# Review of a minibinder against a Nitrosomonas MazG domain protein

The starting design is a 72-residue minibinder that lays two helices across a largely helical surface of its target, a MazG nucleotide pyrophosphohydrolase domain-containing protein from Nitrosomonas. All structures and binding effects described here come from computation, not experiment.

Target sequence: MKNLIPRVIQWAEESNLVNPADIQPESLMMIYKFGKLTEVILQGRNSCSEIGDCLINLIIICRMGNISLAECIDYPLNDKDERLKDPQYMIGLILSSLGKVCKNVGLGKDFKKEVCYLFIYLTIIATLHNSSLLECLDVSFKKLQNKKIIRFNGILLEETHEDYPAALAMMKGNKKMKKIPKKT

Starting binder sequence: MSLREKFKKEVKEFVKAAEKNLKELQKDARELLESGGDEELKKKYKKKLKELLDALEKEAEKITEKWREIYG

Modelled complex:
Amino acid sequence: MKNLIPRVIQWAEESNLVNPADIQPESLMMIYKFGKLTEVILQGRNSCSEIGDCLINLIIICRMGNISLAECIDYPLNDKDERLKDPQYMIGLILSSLGKVCKNVGLGKDFKKEVCYLFIYLTIIATLHNSSLLECLDVSFKKLQNKKIIRFNGILLEETHEDYPAALAMMKGNKKMKKIPKKT
Amino acid sequence: MSLREKFKKEVKEFVKAAEKNLKELQKDARELLESGGDEELKKKYKKKLKELLDALEKEAEKITEKWREIYG
Repeated sequence: MKNLIPRVIQWAEESNLVNPADIQPESLMMIYKFGKLTEVILQGRNSCSEIGDCLINLIIICRMGNISLAECIDYPLNDKDERLKDPQYMIGLILSSLGKVCKNVGLGKDFKKEVCYLFIYLTIIATLHNSSLLECLDVSFKKLQNKKIIRFNGILLEETHEDYPAALAMMKGNKKMKKIPKKT
Repeated sequence: MSLREKFKKEVKEFVKAAEKNLKELQKDARELLESGGDEELKKKYKKKLKELLDALEKEAEKITEKWREIYG
């Protein structure tokens, strides 16, 4: 797990995942990933994999928004709140912060504070599972690190996807492609 | 149905709505790709994406209000 966060950042940059122009579709992906996390929490299951998925998404969003990960990790927390020991209580906090990120992204406003809170909530939930953010991140990144993935208009395409060659060509600066022929 | 059961149901519906919105976005992105990046389709795509995010924001706020009823 040494250098794991820098490796995730490098993978995201090489995959063209951190373009600020993609912040809105990435925010939709964020909502979905956190939604899956809340569903697992309600089921009472271990959510380390879902935490890792959310964390990869947040790292990407921080790079898109030029937000310091170090500042998010050190953000102040009221650790005397006994409700933070209840994973289902955490769902409300997560949804509140997600709504604010969506609002601020849609208005072109700063969303750093809300992203920092989401990192804190993931840390609390990982700790309730006797785990850590880095352990959860490692679980999720192992599934991705050897895949060639690109983003086209907010959609993640693996190398095996039939649209991957055309999307890759458009990303490489082919100014205009009239119509990509369907497979014959 | 108890307040907690209603809350759980709304969370599940929120996840389904987000998944449906991602699938719709995938379909629209494919249309844009097939057009070779047509500027009118790109504008329509960006407008729809903003509308989907606004709708999910409102759903998150609604669920948060029910959560406050449960936890005070």

The binder's first helix runs from target Leu42 and Ile91, past target Tyr32 and Leu28, to target Phe152 and Asp163. The second returns over target Gln24 and Leu95, ending with binder Trp67 and Tyr71 against target Tyr89. Each candidate mutates the current lead, the best binder so far, and is compared with it.

Candidate 1 has proline in place of Glu34, a first-helix residue with no steady target contact. Predicted binding is reduced. The complex cannot be modelled with confidence, perhaps because proline, which lacks a backbone amide hydrogen, disturbs the helix.

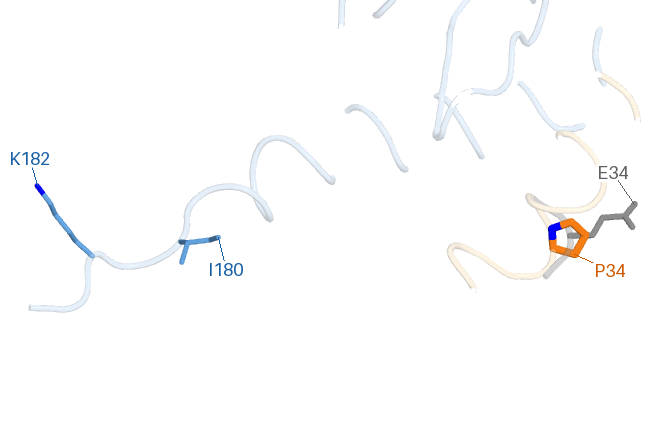
Proline in place of Glu34, with the old side chain gray, the new one orange, and target Ile180 and Lys182 blue. Each close-up shows one of several predicted models, with close polar atoms joined by dashes; the text goes by what most predictions agree on, which may be fewer bonds.

Candidate 2 puts phenylalanine in place of Tyr71, which hydrogen-bonds to target Asp86 and rests on target Tyr89. Predicted binding is essentially unchanged, so the starting design stays. The new ring lies against target Asp86, Gln88 and Tyr89, suggesting that the hydroxyl is dispensable.

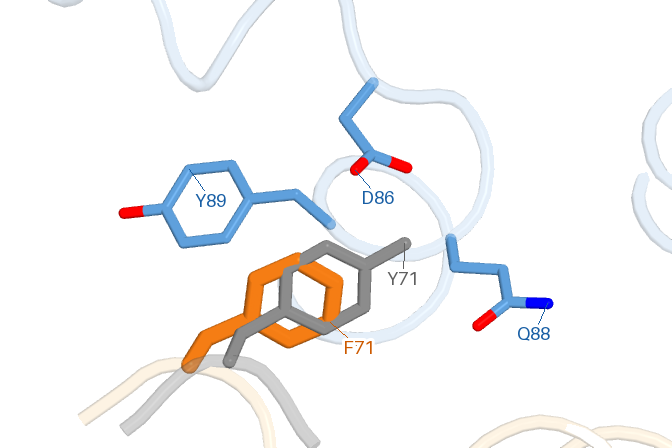
Phenylalanine in place of Tyr71, beside target Asp86, Gln88 and Tyr89.

Candidate 3 has histidine in place of Arg30, which forms a salt bridge from the first helix to target Asp163. Predicted binding is improved, and this becomes the current lead. Histidine both hydrogen-bonds to that aspartate and packs against it, while binder Leu32 gains target Asn153. A compact polar ring may fit here better than a long, flexible chain.

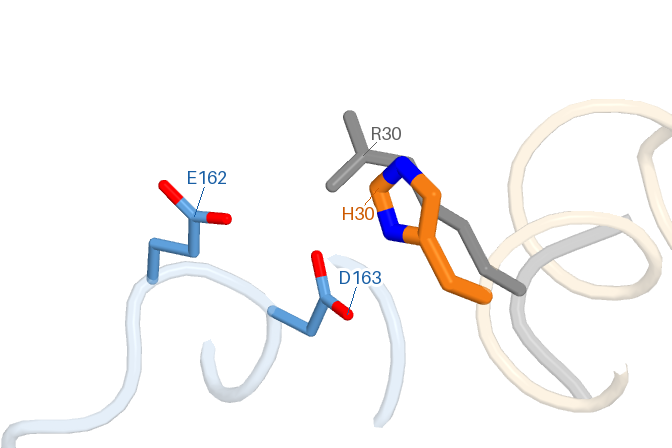
Histidine in place of Arg30, with target Glu162 and Asp163.

Candidate 4 carries phenylalanine in place of Trp67, which covers target Tyr89, Gly92 and Leu93 and hydrogen-bonds to that tyrosine's backbone. With predicted binding about the same, tryptophan stays. Phenylalanine keeps the packing without the bond, and new polar contacts from binder Arg4 to target Asp86 and Gln88 may partly compensate.

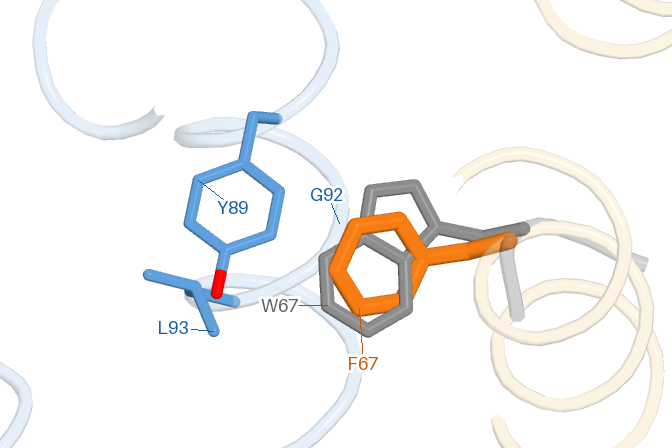
Phenylalanine in place of Trp67, with target Tyr89, Gly92 and Leu93.

Candidate 5 puts isoleucine in place of Leu53, a second-helix residue touching target Gln24, Ser27 and Leu28. The mutation improves predicted binding and is kept. Isoleucine trades target Ser27 for target Cys102, so branching nearer the backbone probably suits this space between target helices.

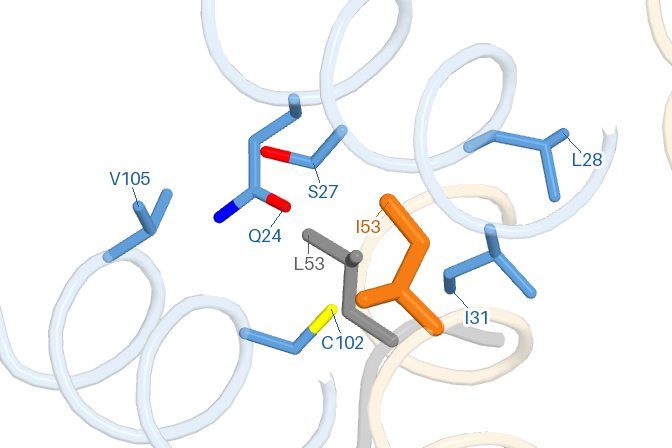
Isoleucine in place of Leu53, among target Gln24, Ser27, Leu28 and Cys102.

Candidate 6 has tryptophan in place of Ile53, which sits against target Gln24, Leu28 and Cys102. Predicted binding is greatly reduced, and isoleucine remains. No reliable placement of the binder emerges, most likely because the indole is too large for the site.

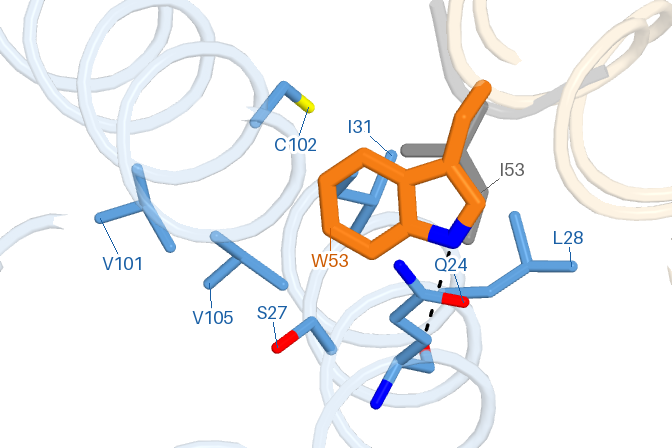
Tryptophan in place of Ile53, among target Gln24, Leu28, Ile31 and Cys102.

Candidate 7 carries alanine in place of Val15, where the first helix meets target Gly35, Lys36 and Glu39. Improved predicted binding makes this the current lead. Alanine still touches target Gly35 and Glu39, while binder Val11, Phe14 and Ala18 gain target Ile91, Leu98 and Ile31, respectively. Although other contacts lapse, the smaller side chain may let the helix settle better.

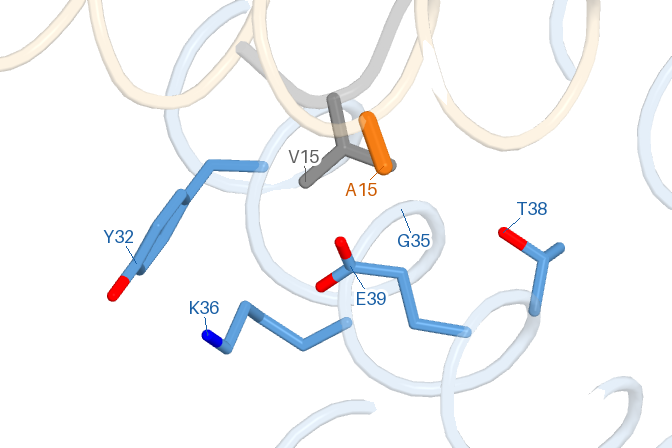
Alanine in place of Val15, facing target Gly35, Lys36 and Glu39.

Candidate 8 puts phenylalanine in place of Trp67 again, now alongside binder Ile53 and Ala15. The tryptophan still packs against target Tyr89, Gly92 and Leu93 and makes its backbone hydrogen bond. Predicted binding is reduced, and the mutation is dropped. The packing survives and the bond is lost, as before. Binder Arg4 gains its salt bridge but no hydrogen bonds to target Gln88, which may leave the loss less well offset.

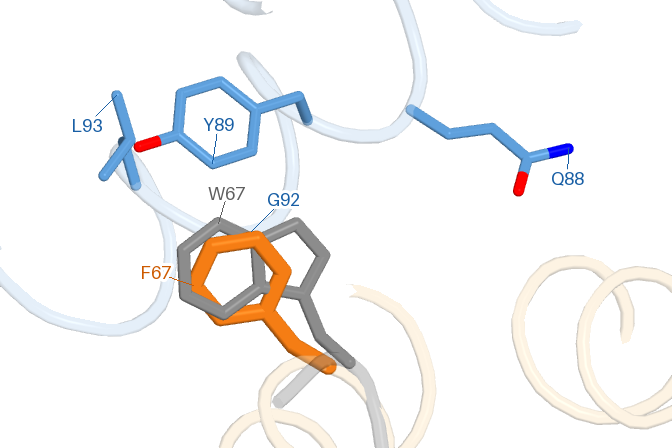
Phenylalanine in place of Trp67, near target Gln88, Tyr89, Gly92 and Leu93.

Candidate 9 has arginine in place of Tyr71, the partner of target Asp86 and Tyr89. A large reduction in predicted binding rules it out. Despite the nearby acid, arginine finds no lasting contact, and binder Trp67 loses both its hydrogen bond and its contact with target Leu93. The ring at binder position 71 seems to steady this whole end.

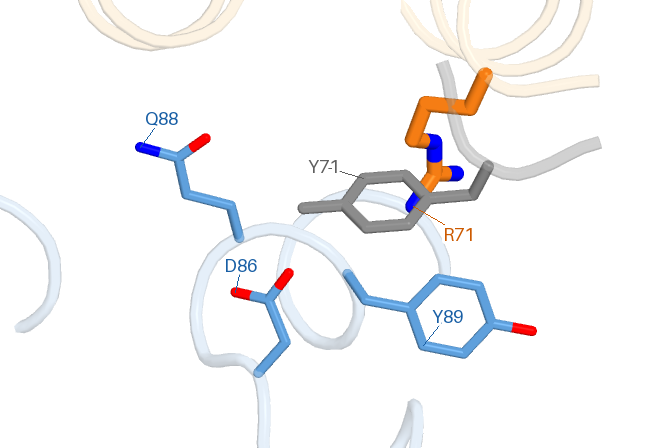
Arginine in place of Tyr71, with target Asp86, Gln88 and Tyr89.

Candidate 10 puts lysine in place of Tyr71, at the same site beside target Asp86 and Tyr89. Predicted binding is sharply reduced, so tyrosine stays. Lysine also fails to engage, and binder Trp67 suffers the same losses. Positive charge apparently cannot replace aromatic packing here.

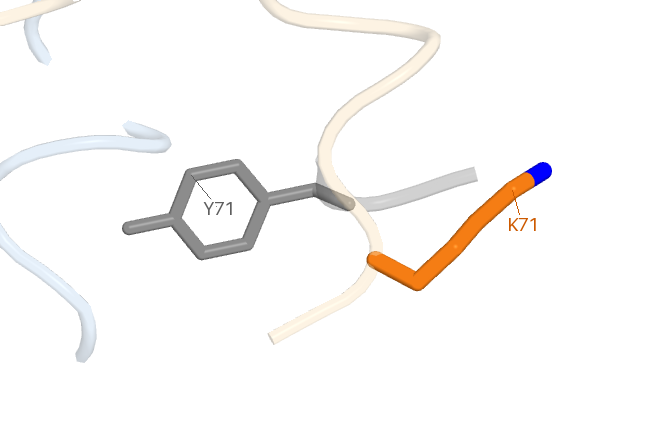
Lysine in place of Tyr71, with the old binder overlaid on the new pose and no target residue near enough to draw.

Candidate 11 carries leucine in place of Gly37, a loop residue that only grazes target Met170. It reduces predicted binding and is set aside. Leucine does reach target Phe152 and Met170, though binder Phe14 loses target Leu98. The contacts give no clear explanation; the loop may need glycine's backbone freedom.

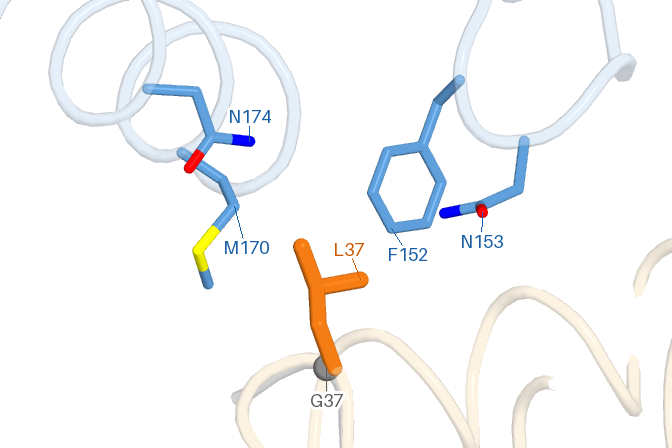
Leucine in place of Gly37, near target Phe152 and Met170.

Candidate 12 combines tyrosine in place of Ala18, which touches target Ile31, with leucine in place of Ile53, which touches target Gln24, Leu28 and Cys102. Predicted binding is greatly reduced, and neither is kept. The binder's position becomes uncertain. Since earlier designs accommodate the leucine, crowding by tyrosine under the first helix is plausible, but the pair does not isolate it.

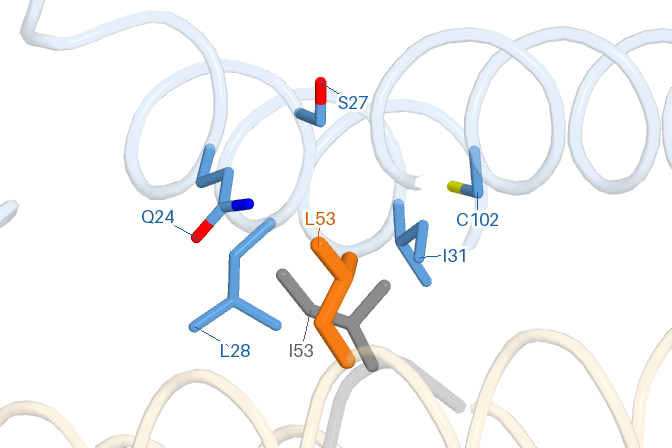
Leucine in place of Ile53, among target Gln24, Leu28 and Cys102.

Candidate 13 has aspartate in place of Lys8 and glutamine in place of Leu22, both in the first helix. The lysine touches target Leu42, and the leucine touches target Leu28, Met29 and Tyr32. Together they improve predicted binding, and both enter the current lead. Aspartate adds a hydrogen bond to target Gln88, while glutamine bonds to the backbone of target Leu28 and keeps the other packing. Binder Arg4 also engages target Asp86 and Gln88. These polar gains may outweigh losses such as the bond from binder Tyr45 to target Asn153, though neither mutation can be credited alone.

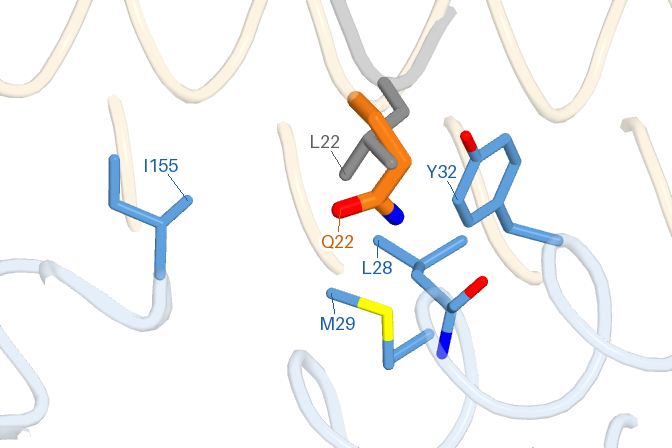
Glutamine in place of Leu22, with target Leu28, Met29 and Tyr32.

Candidate 14 pairs tyrosine in place of Asp8, which contacts target Leu42 and Gln88, with valine in place of Leu32, which lies on target Phe152 and Asn153. Predicted binding is much reduced, and the current lead stands. Tyrosine drops the bond to target Gln88, binder Arg4 loses its salt bridge, and the shorter valine scarcely reaches its partners. Loosening at either end of the first helix could be responsible.

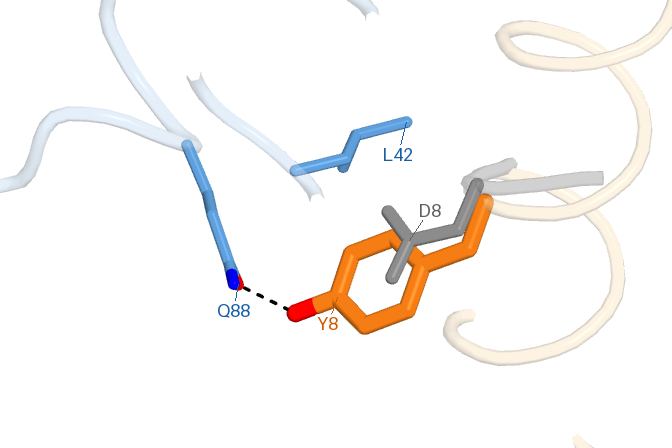
Tyrosine in place of Asp8, beside target Leu42 and Gln88.

Candidate 15 puts isoleucine in place of Ala60 and phenylalanine in place of Tyr71, both in the second helix. The alanine just brushes target Leu95 and Gly99, while the tyrosine packs and hydrogen-bonds around target Asp86 and Tyr89. Predicted binding is improved, and both are carried forward. Isoleucine fills in against target Leu95, Leu98 and Gly99, phenylalanine preserves the ring contacts, and binder Glu61 gains a salt bridge to target Lys103. Phenylalanine alone is neutral in candidate 2, which points to isoleucine, although that comparison uses an earlier design.

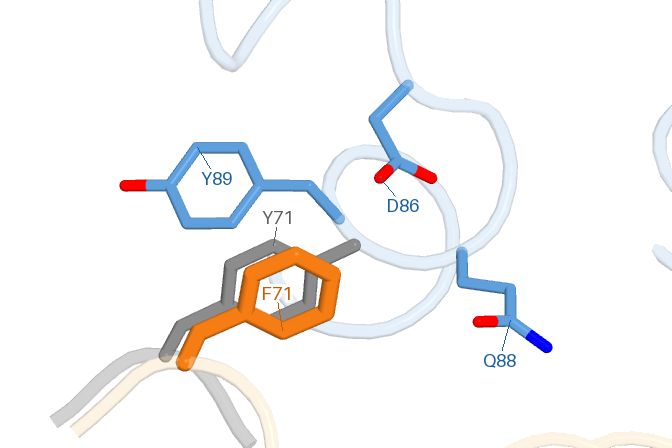
Phenylalanine in place of Tyr71, with target Asp86, Gln88 and Tyr89.

Candidate 16 has tyrosine in place of Leu25, a first-helix residue against target Leu28 and Ile155. Predicted binding is little changed, so leucine stays. Tyrosine touches target Pro25 and Leu28 and hydrogen-bonds to the backbone of target Gly154. Binder Gln22 and His30 lose their hydrogen bonds, however, so gains and losses may cancel.

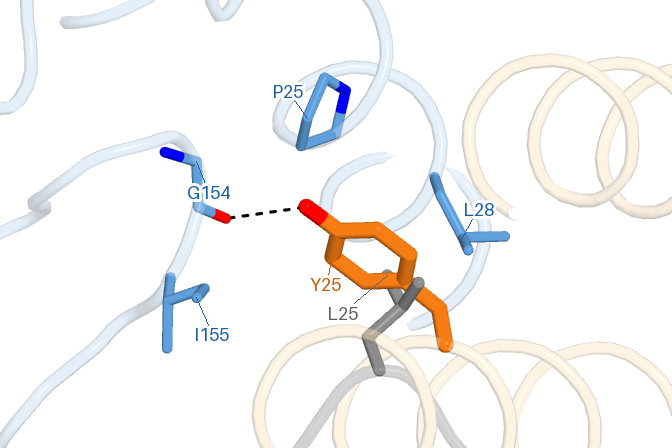
Tyrosine in place of Leu25, among target Pro25, Leu28, Gly154 and Ile155.

Candidate 17 combines isoleucine in place of Leu49, which touches target Pro25 and Leu28, with phenylalanine in place of Trp67, which covers target Tyr89, Gly92 and Leu93. The pair leaves predicted binding about level and is not adopted. Isoleucine adds target Gln24, perhaps balancing the backbone hydrogen bond that phenylalanine again gives up.

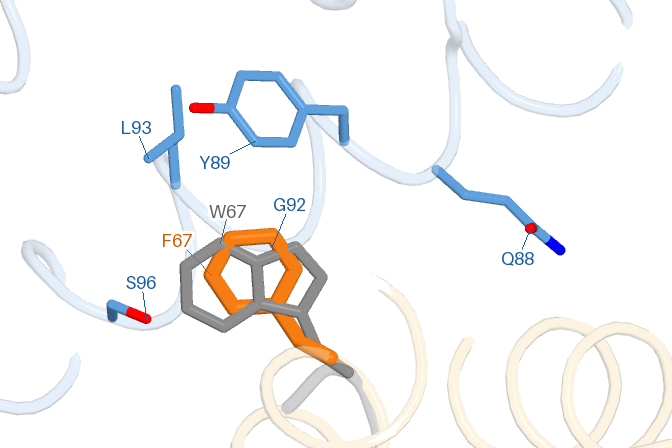
Phenylalanine in place of Trp67, near target Tyr89, Gly92, Leu93 and Ser96.

The best design is candidate 15, with a confidently modelled interface and predicted binding greatly improved over the start. Its new residues are Asp8, Ala15, Gln22, His30, Ile53, Ile60 and Phe71.

Final binder sequence: MSLREKFDKEVKEFAKAAEKNQKELQKDAHELLESGGDEELKKKYKKKLKELIDALEKEIEKITEKWREIFG

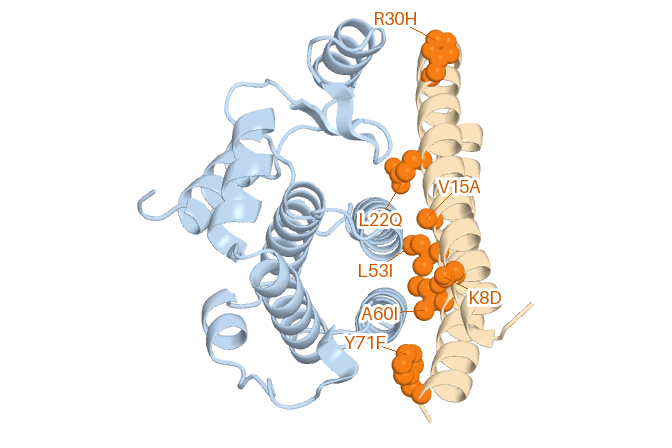
The final complex, with the target pale blue, the binder pale orange and side chains that differ from the start as orange spheres.

The predictions favor a hydrophobic core of closely fitted side chains. In the binder, that means small Ala15 opposite target Gly35, branched Ile53 beside target Gln24 and Leu28, and Phe14 and Ile60 on target Leu95. Around target Tyr89 they favor two aromatic rings. Tyrosine or phenylalanine serves at binder position 71, while tryptophan is the safer choice at 67.

Polar binder residues are favored where they have a partner: His30 with target Asp163 and, tested only together, Asp8 with target Gln88 and Gln22 with the backbone of target Leu28. Binder Arg4 supports one end of the first helix at target Asp86, and binder Leu32 and Leu33 cover target Phe152 at the other.

The predictions argue against arginine or lysine at binder position 71, tryptophan at 53, proline at 34 and leucine at 37. Tyrosine at 8 or 18 and valine at 32 also warrant caution, though each appears only alongside another mutation.